# Case Study: A Minibinder for a Histidine Phosphatase Family Protein from Chloroflexota

The target was a histidine phosphatase family protein from Chloroflexota, and the binder was a minibinder of 91 residues.

Target sequence: MKLIFIRHAQSMANAAGKWQGRGETELSELGRQQAEKLRERFAAEGFEPTHVYSSPMIRTSETARIATAAWNYPITPMDDLIEIDVGVFSGKNWEEVQAQYPEAARLYHETRNWDHVPEAEPMADRRVRAERAINQLIADHSNEDKLLAFTHGGIIHYLFAALMGVDRLWGMPVGNTAMFDFDLDVERWHHSDSTLLNTNLWRINRLNDSSHLD

Starting binder sequence: GDDDDLDKYVQAHTLNPPPDEDHVKLYITVNVWDFKLDKIKEMKKKLADLGAKAYYDPEDDQIHLNFPKPVKKEEVDDFVKKVKEIVKKVR

In silico complex, binder last:
């Protein structure tokens, strides 16, 4: 199975340096242009998905709508693909966060631990829903399927950890409309034998690939 | 060379359609994923001095530069060069 995660295009909040979390903002004009460049990339690569999933959040569903406009596939909403809840940081820029929540800002900066941010989604719950999302996609599809899954910058780290089967939350850059491209075997996903070592079954093809914006 | 290395940190974007034949609406993004927060703060202050609103987005580890006034098309490369010099000095 091919699985491509895509971060949404630039939102109005991204352009203003505001934390969004589960707050809703529209795509910026630049963000619409980024989503159009992603659509052009799929055409230039001769790529066609079999299925399209999206976070139901406006910035993500609108990115998916623009990027997949060449096709008549339904965009299936998937609640487990929504952004992390950033709690009291939502709707604030970094200066406002530091001024209003100096201790939470300091602890987040030093540890990247969200559990110190009031009202934020617990990190354990993020892991659970990311694992549920990966397991659902694997359960619902065959090895012939090619999936696009439009999601967010925060949750994509947990989706990656779930896909890799690791406890460490690896940090990586996540650009607007960036592609995270994997091949996996859905029939062997739960195997614990020598097939785990077969790099033909478990492939990382692209990480944070936004070269359509160059 | 060194400018090629900086291209992976600095991206310039112009909105379509342009406001007129001689001007563009300019956005610049600066990738800071490998910078510490004290360096990001220093970078943001220096970039704001270019006449842009500079915002750090911790969701993508980028500084988003929004130029509130349309810029002359011939000045875009000069703005990009100034941003690259700031990135080089702070890094």
């Amino acid at each position: 199975m091919k699985l491509i995660f895509i971060r949404h295009a630039q939102s109005m909040a991204n352009a203003a340096g505001k934390w969004q979390g589960r707050g809703e903002t529209e795509l910026s004009e630049l963000g619409r242009q980024q989503a159009e460049k992603l659509r052009e990339r799929f055409a230039a690569e001769g790529f066609e998905p079999t299925h399209v999933y999206s976070s139901p959040m406006i910035r993500t569903s609108e990115t998916a709508r623009i990027a997949t406009a060449a096709w008549n596939y339904p965009i299936t909403p998937m609640d487990d693909l929504i952004e992390i809840d950033v709690g009291v940081f939502s709707g604030k820029n970094w200066e406002e966060v530091q001024a209003q929540y100096p201790e939470a800002a300091r602890l987040y900066h030093e540890t990247r631990n969200w559990d110190h941010v009031p009202e934020a989604e617990p990190m354990a719950d993020r892991r659970v829903r990311a694992e549920r999302a990966i397991n659902q996609l694997i359960a619902d599809h065959s090895n012939e399927d090619k999936l696009l899954a439009f999601t967010h910058g925060g949750i994509i780290h947990y989706l990656f950890a779930a896909l890799m089967g690791v406890d460490r939350l690896w940090g990586m850059p996540v650009g607007n409309t960036a592609m995270f491209d994997f091949d996996l075997d859905v029939e062997r996903w739960h195997h614990s034998d020598s097939t785990l070592l077969n790099t033909n079954l478990w492939r990382i093809n692209r990480l944070n690939d936004s070269s359509h914006l160059d | 060379g060194d400018d090629d290395d900086l291209d992976k940190y600095v991206q310039a974007h112009t909105l379509n359609p342009p406001p007129d034949e001689d001007h563009v609406k300019l956005y610049i993004t600066v990738n800071v994923w490998d910078f510490k927060l004290d360096k990001i703060k220093e970078m943001k202050k220096k970039l704001a001095d270019l006449g842009a609103k500079a915002y750090y987005d911790p969701e993508d580890d980028q500084i988003h530069l929004n130029f509130p006034k349309p810029v002359k098309k011939e000045e875009v490369d000069d703005f990009v060069k100034k941003v690259k010099e700031i990135v080089k000095k702070v890094r």

Every structure described here was modelled, and every statement about binding rests on a computed prediction, not a measurement.

## D60Y

Bearing the D60Y substitution in a loop, the binder was predicted to bind the target less strongly than the starting design. Asp60 had rested against the target's Arg7 and formed a salt bridge with it. With Tyr60, the model offered no placement reliable enough to read contacts from. A likely reason is that tyrosine, being neutral, could not replace the charge pairing with arginine. The candidate was set aside, and the starting design remained the best design so far.

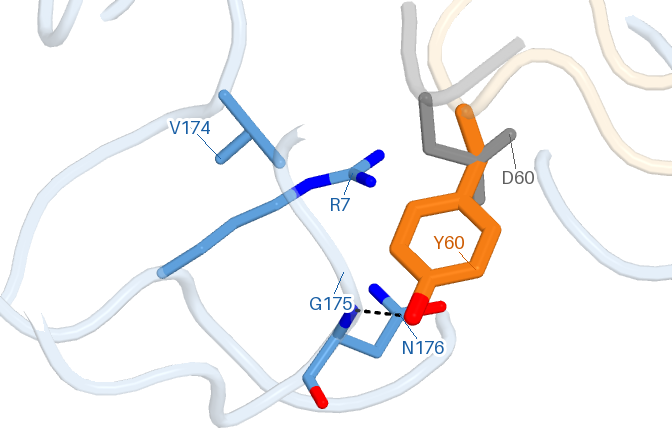
Close-up of D60Y, with the old side chain in gray, the new one in orange, and the target's Arg7, Val174, Gly175 and Asn176 in blue. Here and below, any dashes link polar atoms that lie close in one sampled model; the text counts only contacts that most of the models share.

## L37N/H64A

Computationally, the binder carrying L37N in its first helix and H64A in its fourth strand bound unfavorably compared with the best design so far. Leu37 had packed against the target's Trp94 and His109, while His64 had hydrogen-bonded to the target's Gln10. Neither new residue could be assigned contacts, because the predicted pose was too uncertain. Asparagine is more polar than leucine and probably suited the tryptophan surface less well, but the two substitutions came together and their shares cannot be separated. The starting design was kept.

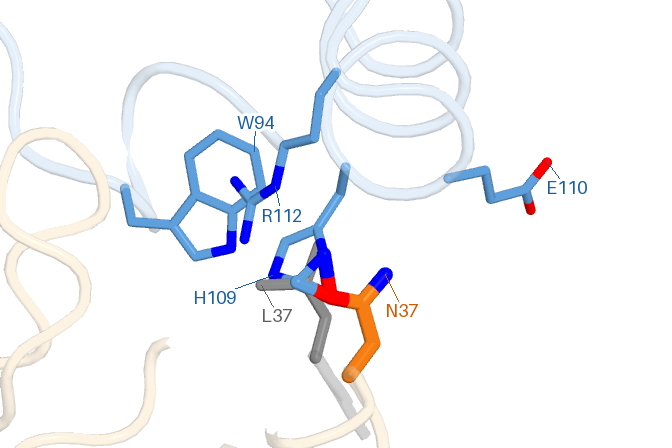
Close-up of L37N, with the target's Trp94, His109, Glu110 and Arg112.

## E59N

Once E59N was introduced in the loop beside Asp60, the predicted interaction between this binder and the target weakened relative to the starting design. Glu59 had packed on the target's Trp19 and hydrogen-bonded through its side chain to the backbone of the target's Gly21, although it also sat near the like-charged Glu83 of the target. Asn59 removed that repulsion, yet the model no longer settled on a dependable arrangement. Asparagine's shorter side chain may have served the Trp19 contact less well. The best design so far did not change.

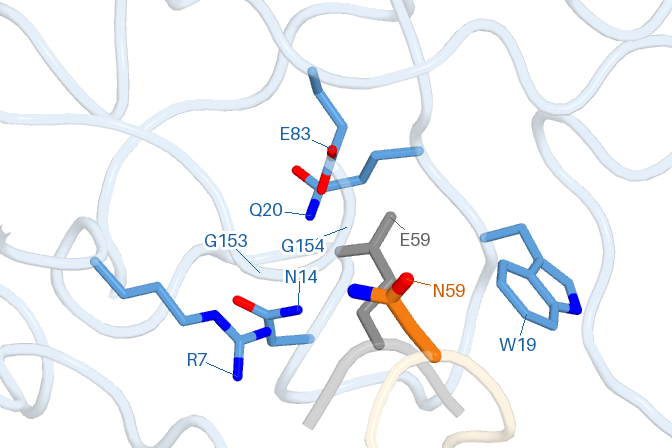
Close-up of E59N, with the target's Arg7, Asn14, Trp19, Gln20, Glu83, Gly153 and Gly154.

## L15Q

Bearing the L15Q substitution in the first strand, the binder was predicted to bind the target less strongly than the starting design. Leu15 had packed against Glu29 and Leu30 of the target. No trustworthy contacts could be read for Gln15. The plainest inference is that a polar amide was a poorer partner for the target's Leu30 than a hydrocarbon side chain. The substitution was not carried forward.

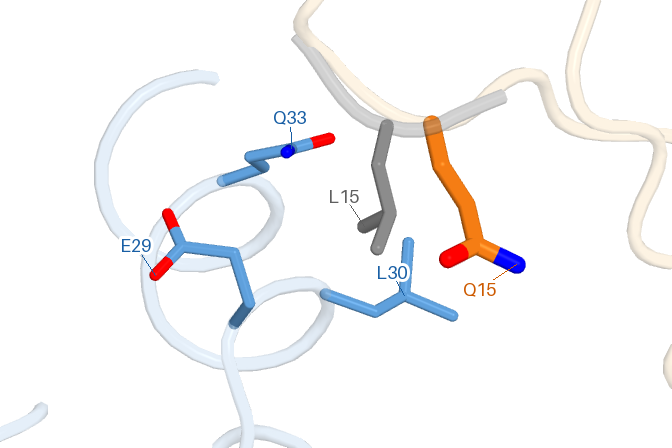
Close-up of L15Q, with the target's Glu29, Leu30 and Gln33.

## L15A/D60S

Computationally, the binder carrying L15A in the first strand and D60S in the loop bound unfavorably compared with the best design so far, still the starting design. The first substitution trimmed the side chain that had packed on the target's Glu29 and Leu30; the second removed the charge that had paired with the target's Arg7. The model was unsure of the position of both new residues. Lost bulk and lost charge are each plausible causes, but this candidate could not tell them apart. Neither substitution was retained.

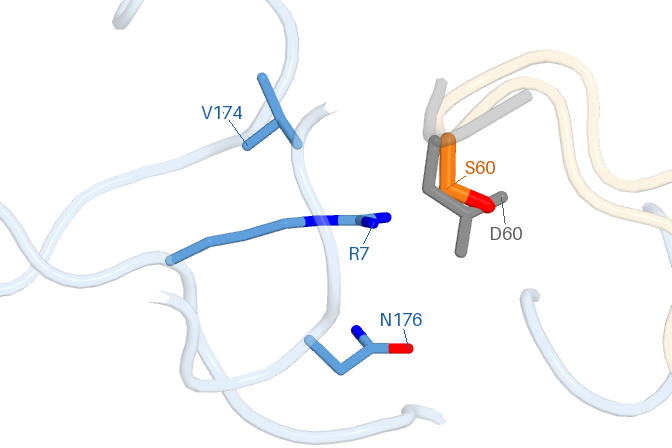
Close-up of D60S, with the target's Arg7, Val174 and Asn176.

## L15I/P19G/Y55V/P58A

Once L15I, P19G, Y55V and P58A were introduced together, the predicted interaction between this binder and the target strengthened relative to the starting design. In the first strand, Ile15 kept the contact with the target's Leu30 and exchanged Glu29 for Gln33. Residue 19, in a loop, had no steady contact before or after. In the third strand, Val55 still packed on the target's Ala16 but no longer on Gly17. In the following loop, Ala58 packed on both Trp19 and Trp94 of the target, where Pro58 had met only Trp19.

There were losses too: Asn16 gave up its backbone hydrogen bond to and packing on the target's Gln33, and Asp57 its hydrogen bond to the target's Asn14. The extra tryptophan contact may have helped, but no single substitution can be credited. All four were carried forward in the new best design so far.

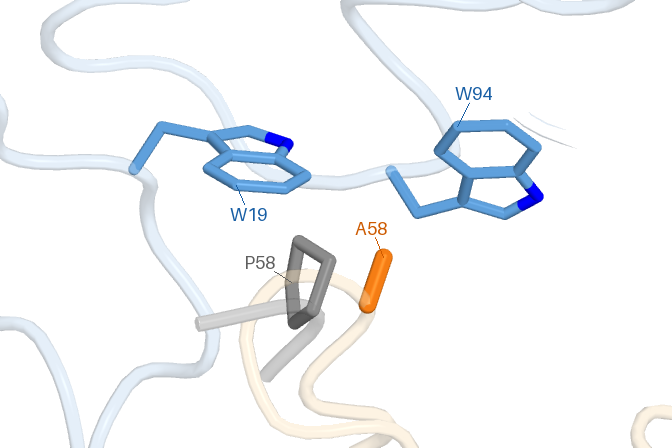
Close-up of P58A, with the target's Trp19 and Trp94.

## Y27L/L37M/A58V/E59Y

Bearing the Y27L, L37M, A58V and E59Y substitutions, the binder was predicted to bind the target much less strongly than the best design so far. Tyr27, in the second strand, had packed on the target's Leu30; Leu37 on Trp94 and His109; Ala58 on Trp19 and Trp94; and Glu59 on Trp19. None of the replacements had a well-defined position in the model. Four contact residues changed at once, several of them for bulkier side chains, so crowding is possible, but the cause cannot be pinned to any one. The previous best was retained.

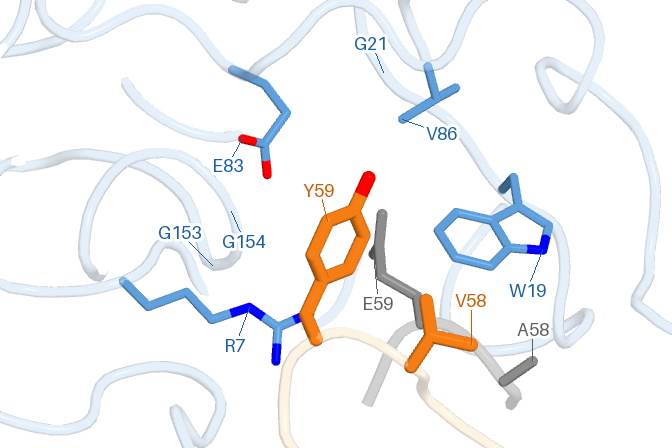
Close-up of E59Y and A58V, with the target's Arg7, Trp19, Gly21, Glu83, Val86, Gly153 and Gly154.

## I15V/L37A/A58W/D60A

Computationally, the binder carrying I15V, L37A, A58W and D60A bound far less favorably than the best design so far. Val15 only grazed the target's Gln33 and lost Leu30, Ala37 kept just a marginal touch on His109, and Trp58 packed on Trp19 but not Trp94. Ala60 gave up the salt bridge with the target's Arg7 for slight contacts there and at Pro173, Val174 and Gly175.

The binder also shifted on the target. Gln11 gained a hydrogen bond to Asp214, Asp57 gained a salt bridge with Arg7, and Glu59 moved its packing from Trp19 to Arg7, while Lys44 lost its salt bridge with Glu95 and Tyr56 its packing on Trp94. The smaller side chains at 15 and 37 probably left less hydrophobic contact, although the effects remain entangled. None of the four was kept.

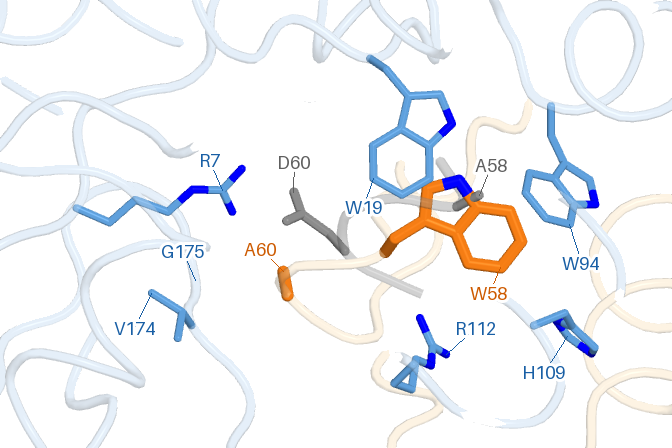
Close-up of A58W and D60A, with the target's Arg7, Trp19, Trp94, His109, Arg112, Val174 and Gly175.

## H13Y/Y27I

Once H13Y and Y27I were introduced on neighboring strands, the predicted interaction between this binder and the target weakened relative to the best design so far. His13 had packed on Leu30 and Leu213 of the target; Tyr13 held only Leu30. Ile27 preserved the contact that Tyr27 had made with Leu30, while the unchanged Ile15 lost its packing on the target's Gln33. The reduced contact with Leu213 and Gln33 may account for the result, without showing which substitution mattered more. The pair was discarded.

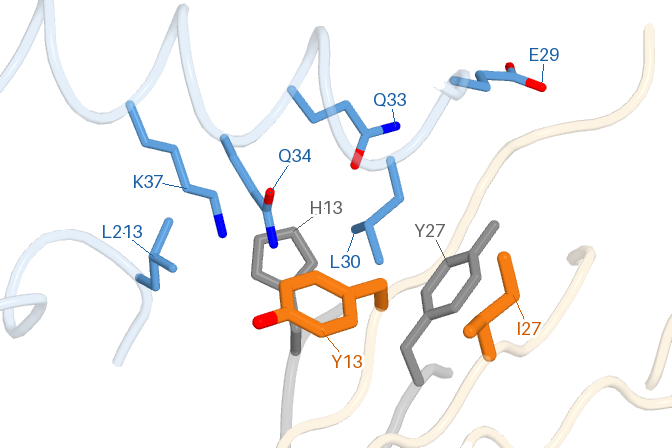
Close-up of H13Y and Y27I, with the target's Glu29, Leu30, Gln33, Gln34, Lys37 and Leu213.

## A58P/H64N

Bearing the A58P and H64N substitutions, the binder was predicted to bind the target less strongly than the best design so far. Pro58 packed on Trp19 and Trp94 of the target, as Ala58 had, and added Gly17. Asn64, in the fourth strand, lost the slight contact that His64 had made with the target's Asn14. That is a small loss set against a small gain, and the contacts do not explain the outcome. Ala58 and His64 stayed in place.

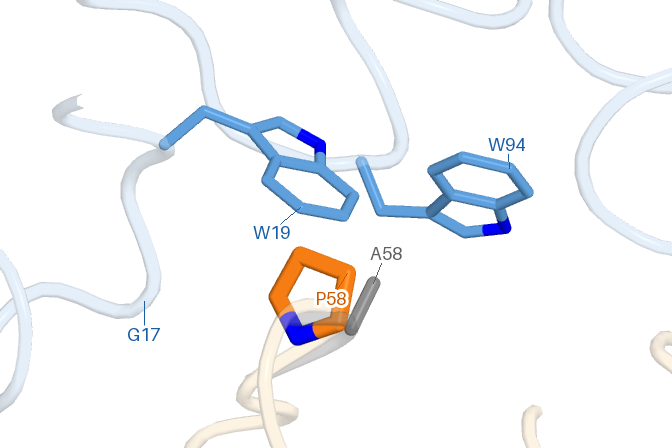
Close-up of A58P, with the target's Gly17, Trp19 and Trp94.

## L37A/D61N

Computationally, the binder carrying L37A in the first helix and D61N in the fourth strand bound unfavorably compared with the best design so far. Leu37 had packed on the target's Trp94 and His109, but Ala37 reached nothing steadily. Asp61 had formed a salt bridge with the target's Arg112, whereas Asn61 made only a faint contact there. Reduced size at one position and lost charge at the other both fit the decline, and their contributions cannot be divided. Leu37 and Asp61 were retained.

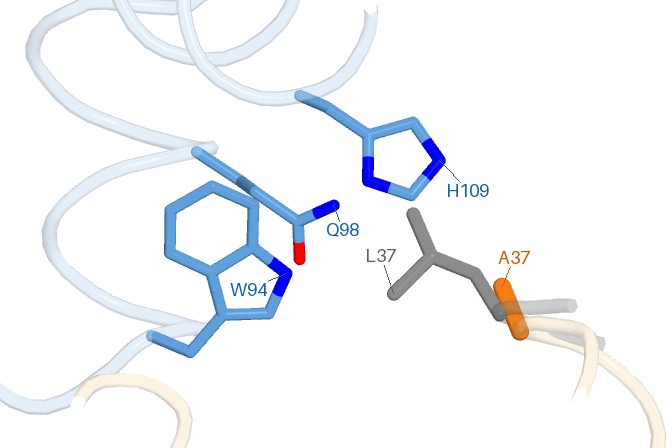
Close-up of L37A, with the target's Trp94, Gln98 and His109.

## D60Y on the revised design

Once D60Y was introduced again, this time into the best design so far, the predicted interaction between this binder and the target weakened sharply. Here the new contacts could be read: Tyr60 packed on Arg7 and Gly153 of the target and hydrogen-bonded to Glu83. Asp60 had formed a salt bridge with Arg7. The new contacts evidently did not compensate in the prediction, which suggests that the negative charge beside arginine mattered more. Asp60 was kept.

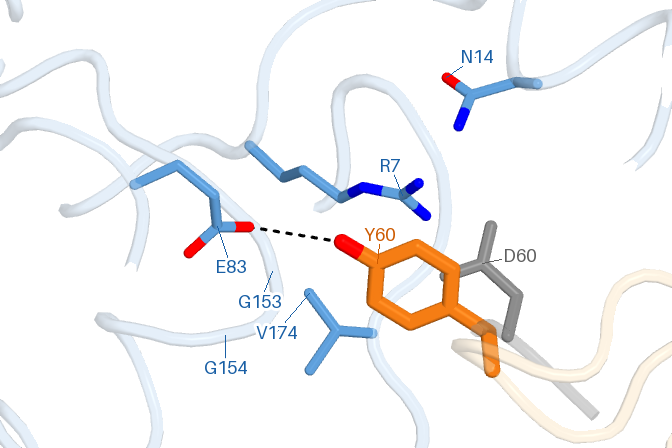
Close-up of D60Y, with the target's Arg7, Asn14, Glu83, Gly153, Gly154 and Val174.

## D60A

Bearing the D60A substitution alone, the binder was predicted to bind the target less strongly than the best design so far. Ala60 brushed Arg7 and Val174 of the target but could not form the salt bridge that Asp60 had made with Arg7. Elsewhere, Gln11 gained hydrogen bonds to the target's Ser210 and Asp214, and Trp33 packed on Pro173. Since the prediction fell despite these gains, the missing charge at position 60 is the likeliest explanation. The best design so far stood.

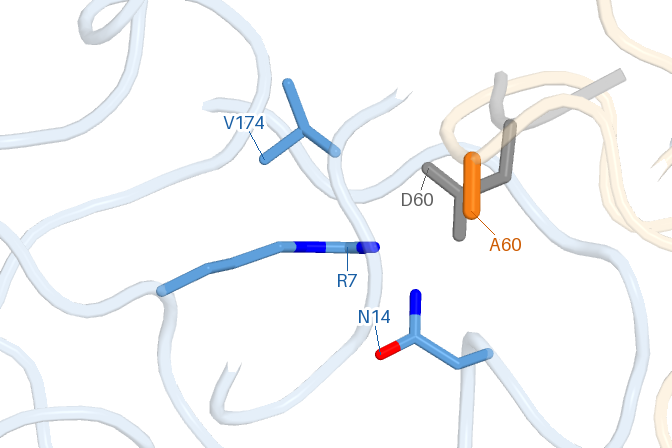
Close-up of D60A, with the target's Arg7, Asn14 and Val174.

## D57I/A58R/E59L/D60Y

Computationally, the binder carrying D57I, A58R, E59L and D60Y bound far less favorably than the best design so far. These four consecutive residues run from the end of the third strand into the loop. Asp57 had lightly touched Asn14 and Gly17 of the target, Ala58 had packed on Trp19 and Trp94, Glu59 had packed on Trp19, and Asp60 had paired with Arg7. The model placed none of the replacements with confidence. Removing three acidic residues near the target's Arg7 probably hurt, but the individual effects are hidden. The whole set was rejected.

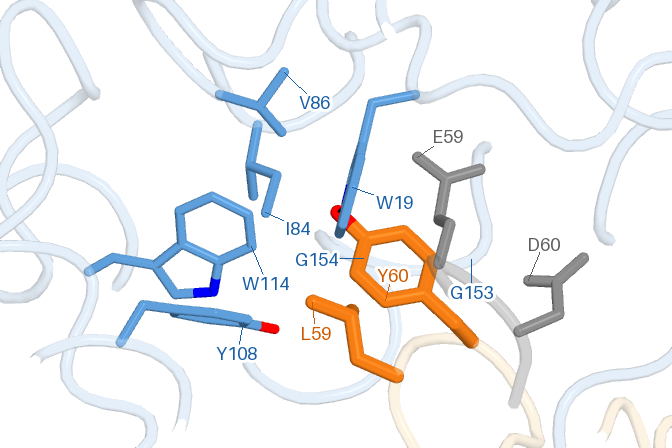
Close-up of D60Y and E59L, with the target's Trp19, Ile84, Val86, Tyr108, Trp114, Gly153 and Gly154.

## Y56T

Once Y56T was introduced in the third strand, the predicted interaction between this binder and the target weakened relative to the best design so far. Tyr56 had packed on the target's Trp94, and Thr56 still did. The contact persisted in name, but threonine is smaller and lacks an aromatic ring, so it probably offered the tryptophan less surface. Tyr56 was retained.

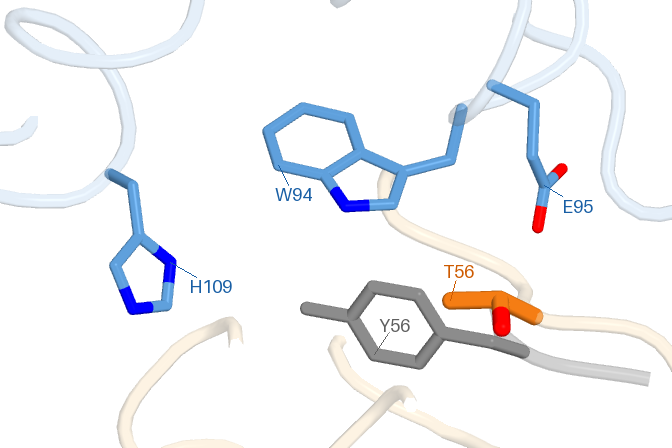
Close-up of Y56T, with the target's Trp94, Glu95 and His109.

## H13Q

Bearing the H13Q substitution in the first strand, the binder was predicted to bind the target much more strongly than the best design so far. Gln13 preserved the packing of His13 on Leu30 and Leu213 of the target and added a hydrogen bond to the target's Gln34. As the only substitution made, it accounts for the predicted gain; the likely reason is that its amide found a polar partner without giving up the leucine contacts. H13Q was carried forward, making this the new best design so far.

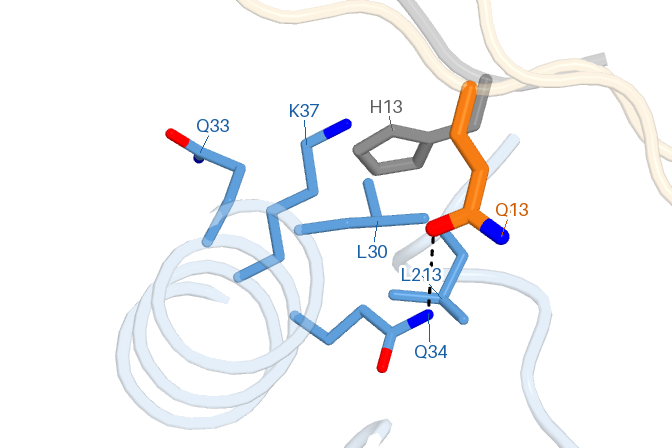
Close-up of H13Q, with the target's Leu30, Gln33, Gln34, Lys37 and Leu213.

## Q11R/P17V

Computationally, the binder carrying Q11R in the first strand and P17V in the nearby loop bound favorably compared with the best design so far. Gln11 had made only slight contact with Ser210, Leu213 and Asp214 of the target. Arg11 hydrogen-bonded to Ser210, packed on Leu213 and formed a salt bridge with Asp214. Residue 17 had no steady contact before or after, while the unchanged His64 gained a hydrogen bond to the backbone of the target's Asn14. Arginine's positive charge suited Asp214, which probably helped, but the pair was never separated. Both substitutions were carried forward.

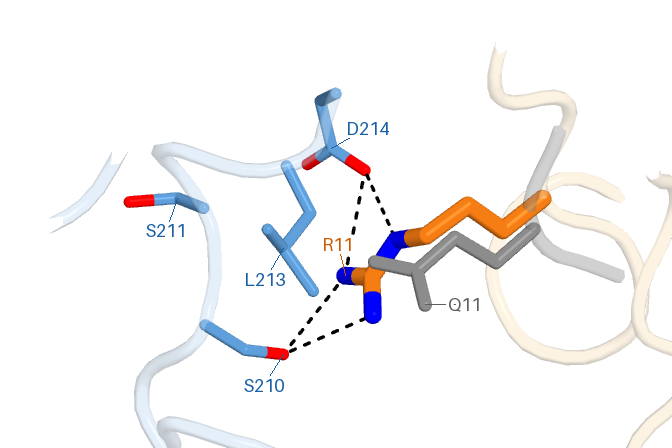
Close-up of Q11R, with the target's Ser210, Ser211, Leu213 and Asp214.

## The best design overall

The last candidate was the best of the series, and its predicted binding was far stronger than that of the starting design. It combined Q11R, H13Q, L15I, P17V, P19G, Y55V and P58A.

Final binder sequence: GDDDDLDKYVRAQTINVPGDEDHVKLYITVNVWDFKLDKIKEMKKKLADLGAKAVYDAEDDQIHLNFPKPVKKEEVDDFVKKVKEIVKKVR

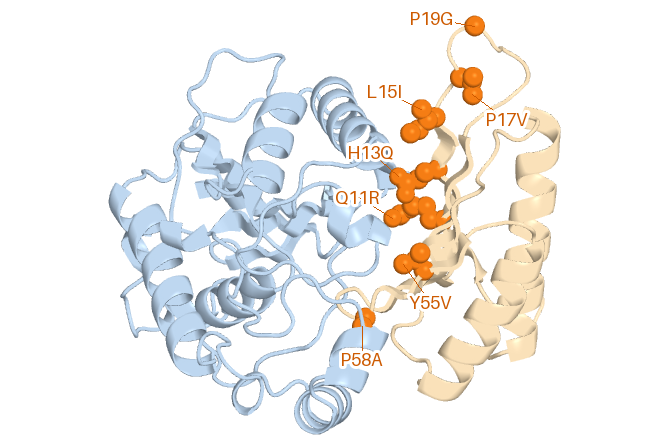
The whole final complex, with the target in pale blue, the binder in pale orange, and the side chains that differ from the starting design shown as orange spheres.

## What this target wants from a binder

The predictions favored a first strand that combined hydrophobic packing with well-matched polar groups. At position 13, glutamine had the clearest support: it touched the target's Leu30 and Leu213 while hydrogen-bonding to Gln34. Arginine at 11 looked well suited to Asp214, though it was tested only alongside P17V. Position 15 appeared to want a branched or extended hydrocarbon side chain against Leu30. Glutamine fared worse there on its own, while the evidence for isoleucine and against alanine or valine came from combinations.

Around the target's Trp94, the predictions favored tyrosine at 56 and, less certainly, leucine at 37, whose replacements were always tested with other changes. Alanine at 58 sat well between Trp19 and Trp94, but no substitution there was tested alone.

Charge mattered most clearly at position 60. Every candidate that lost Asp60 was predicted to bind less well, including those in which tyrosine or alanine was the only change, so an acidic residue facing Arg7 is worth keeping. Asp61, opposite Arg112, may deserve the same care. Glu59 was also favored over asparagine, despite its closeness to the target's Glu83.

The predictions therefore advise against neutralizing the acidic loop, shrinking the side chains that face Trp94, or assuming that a new contact will repay a lost salt bridge. They also favor testing substitutions singly where possible, since many of the combined results here left their causes unresolved.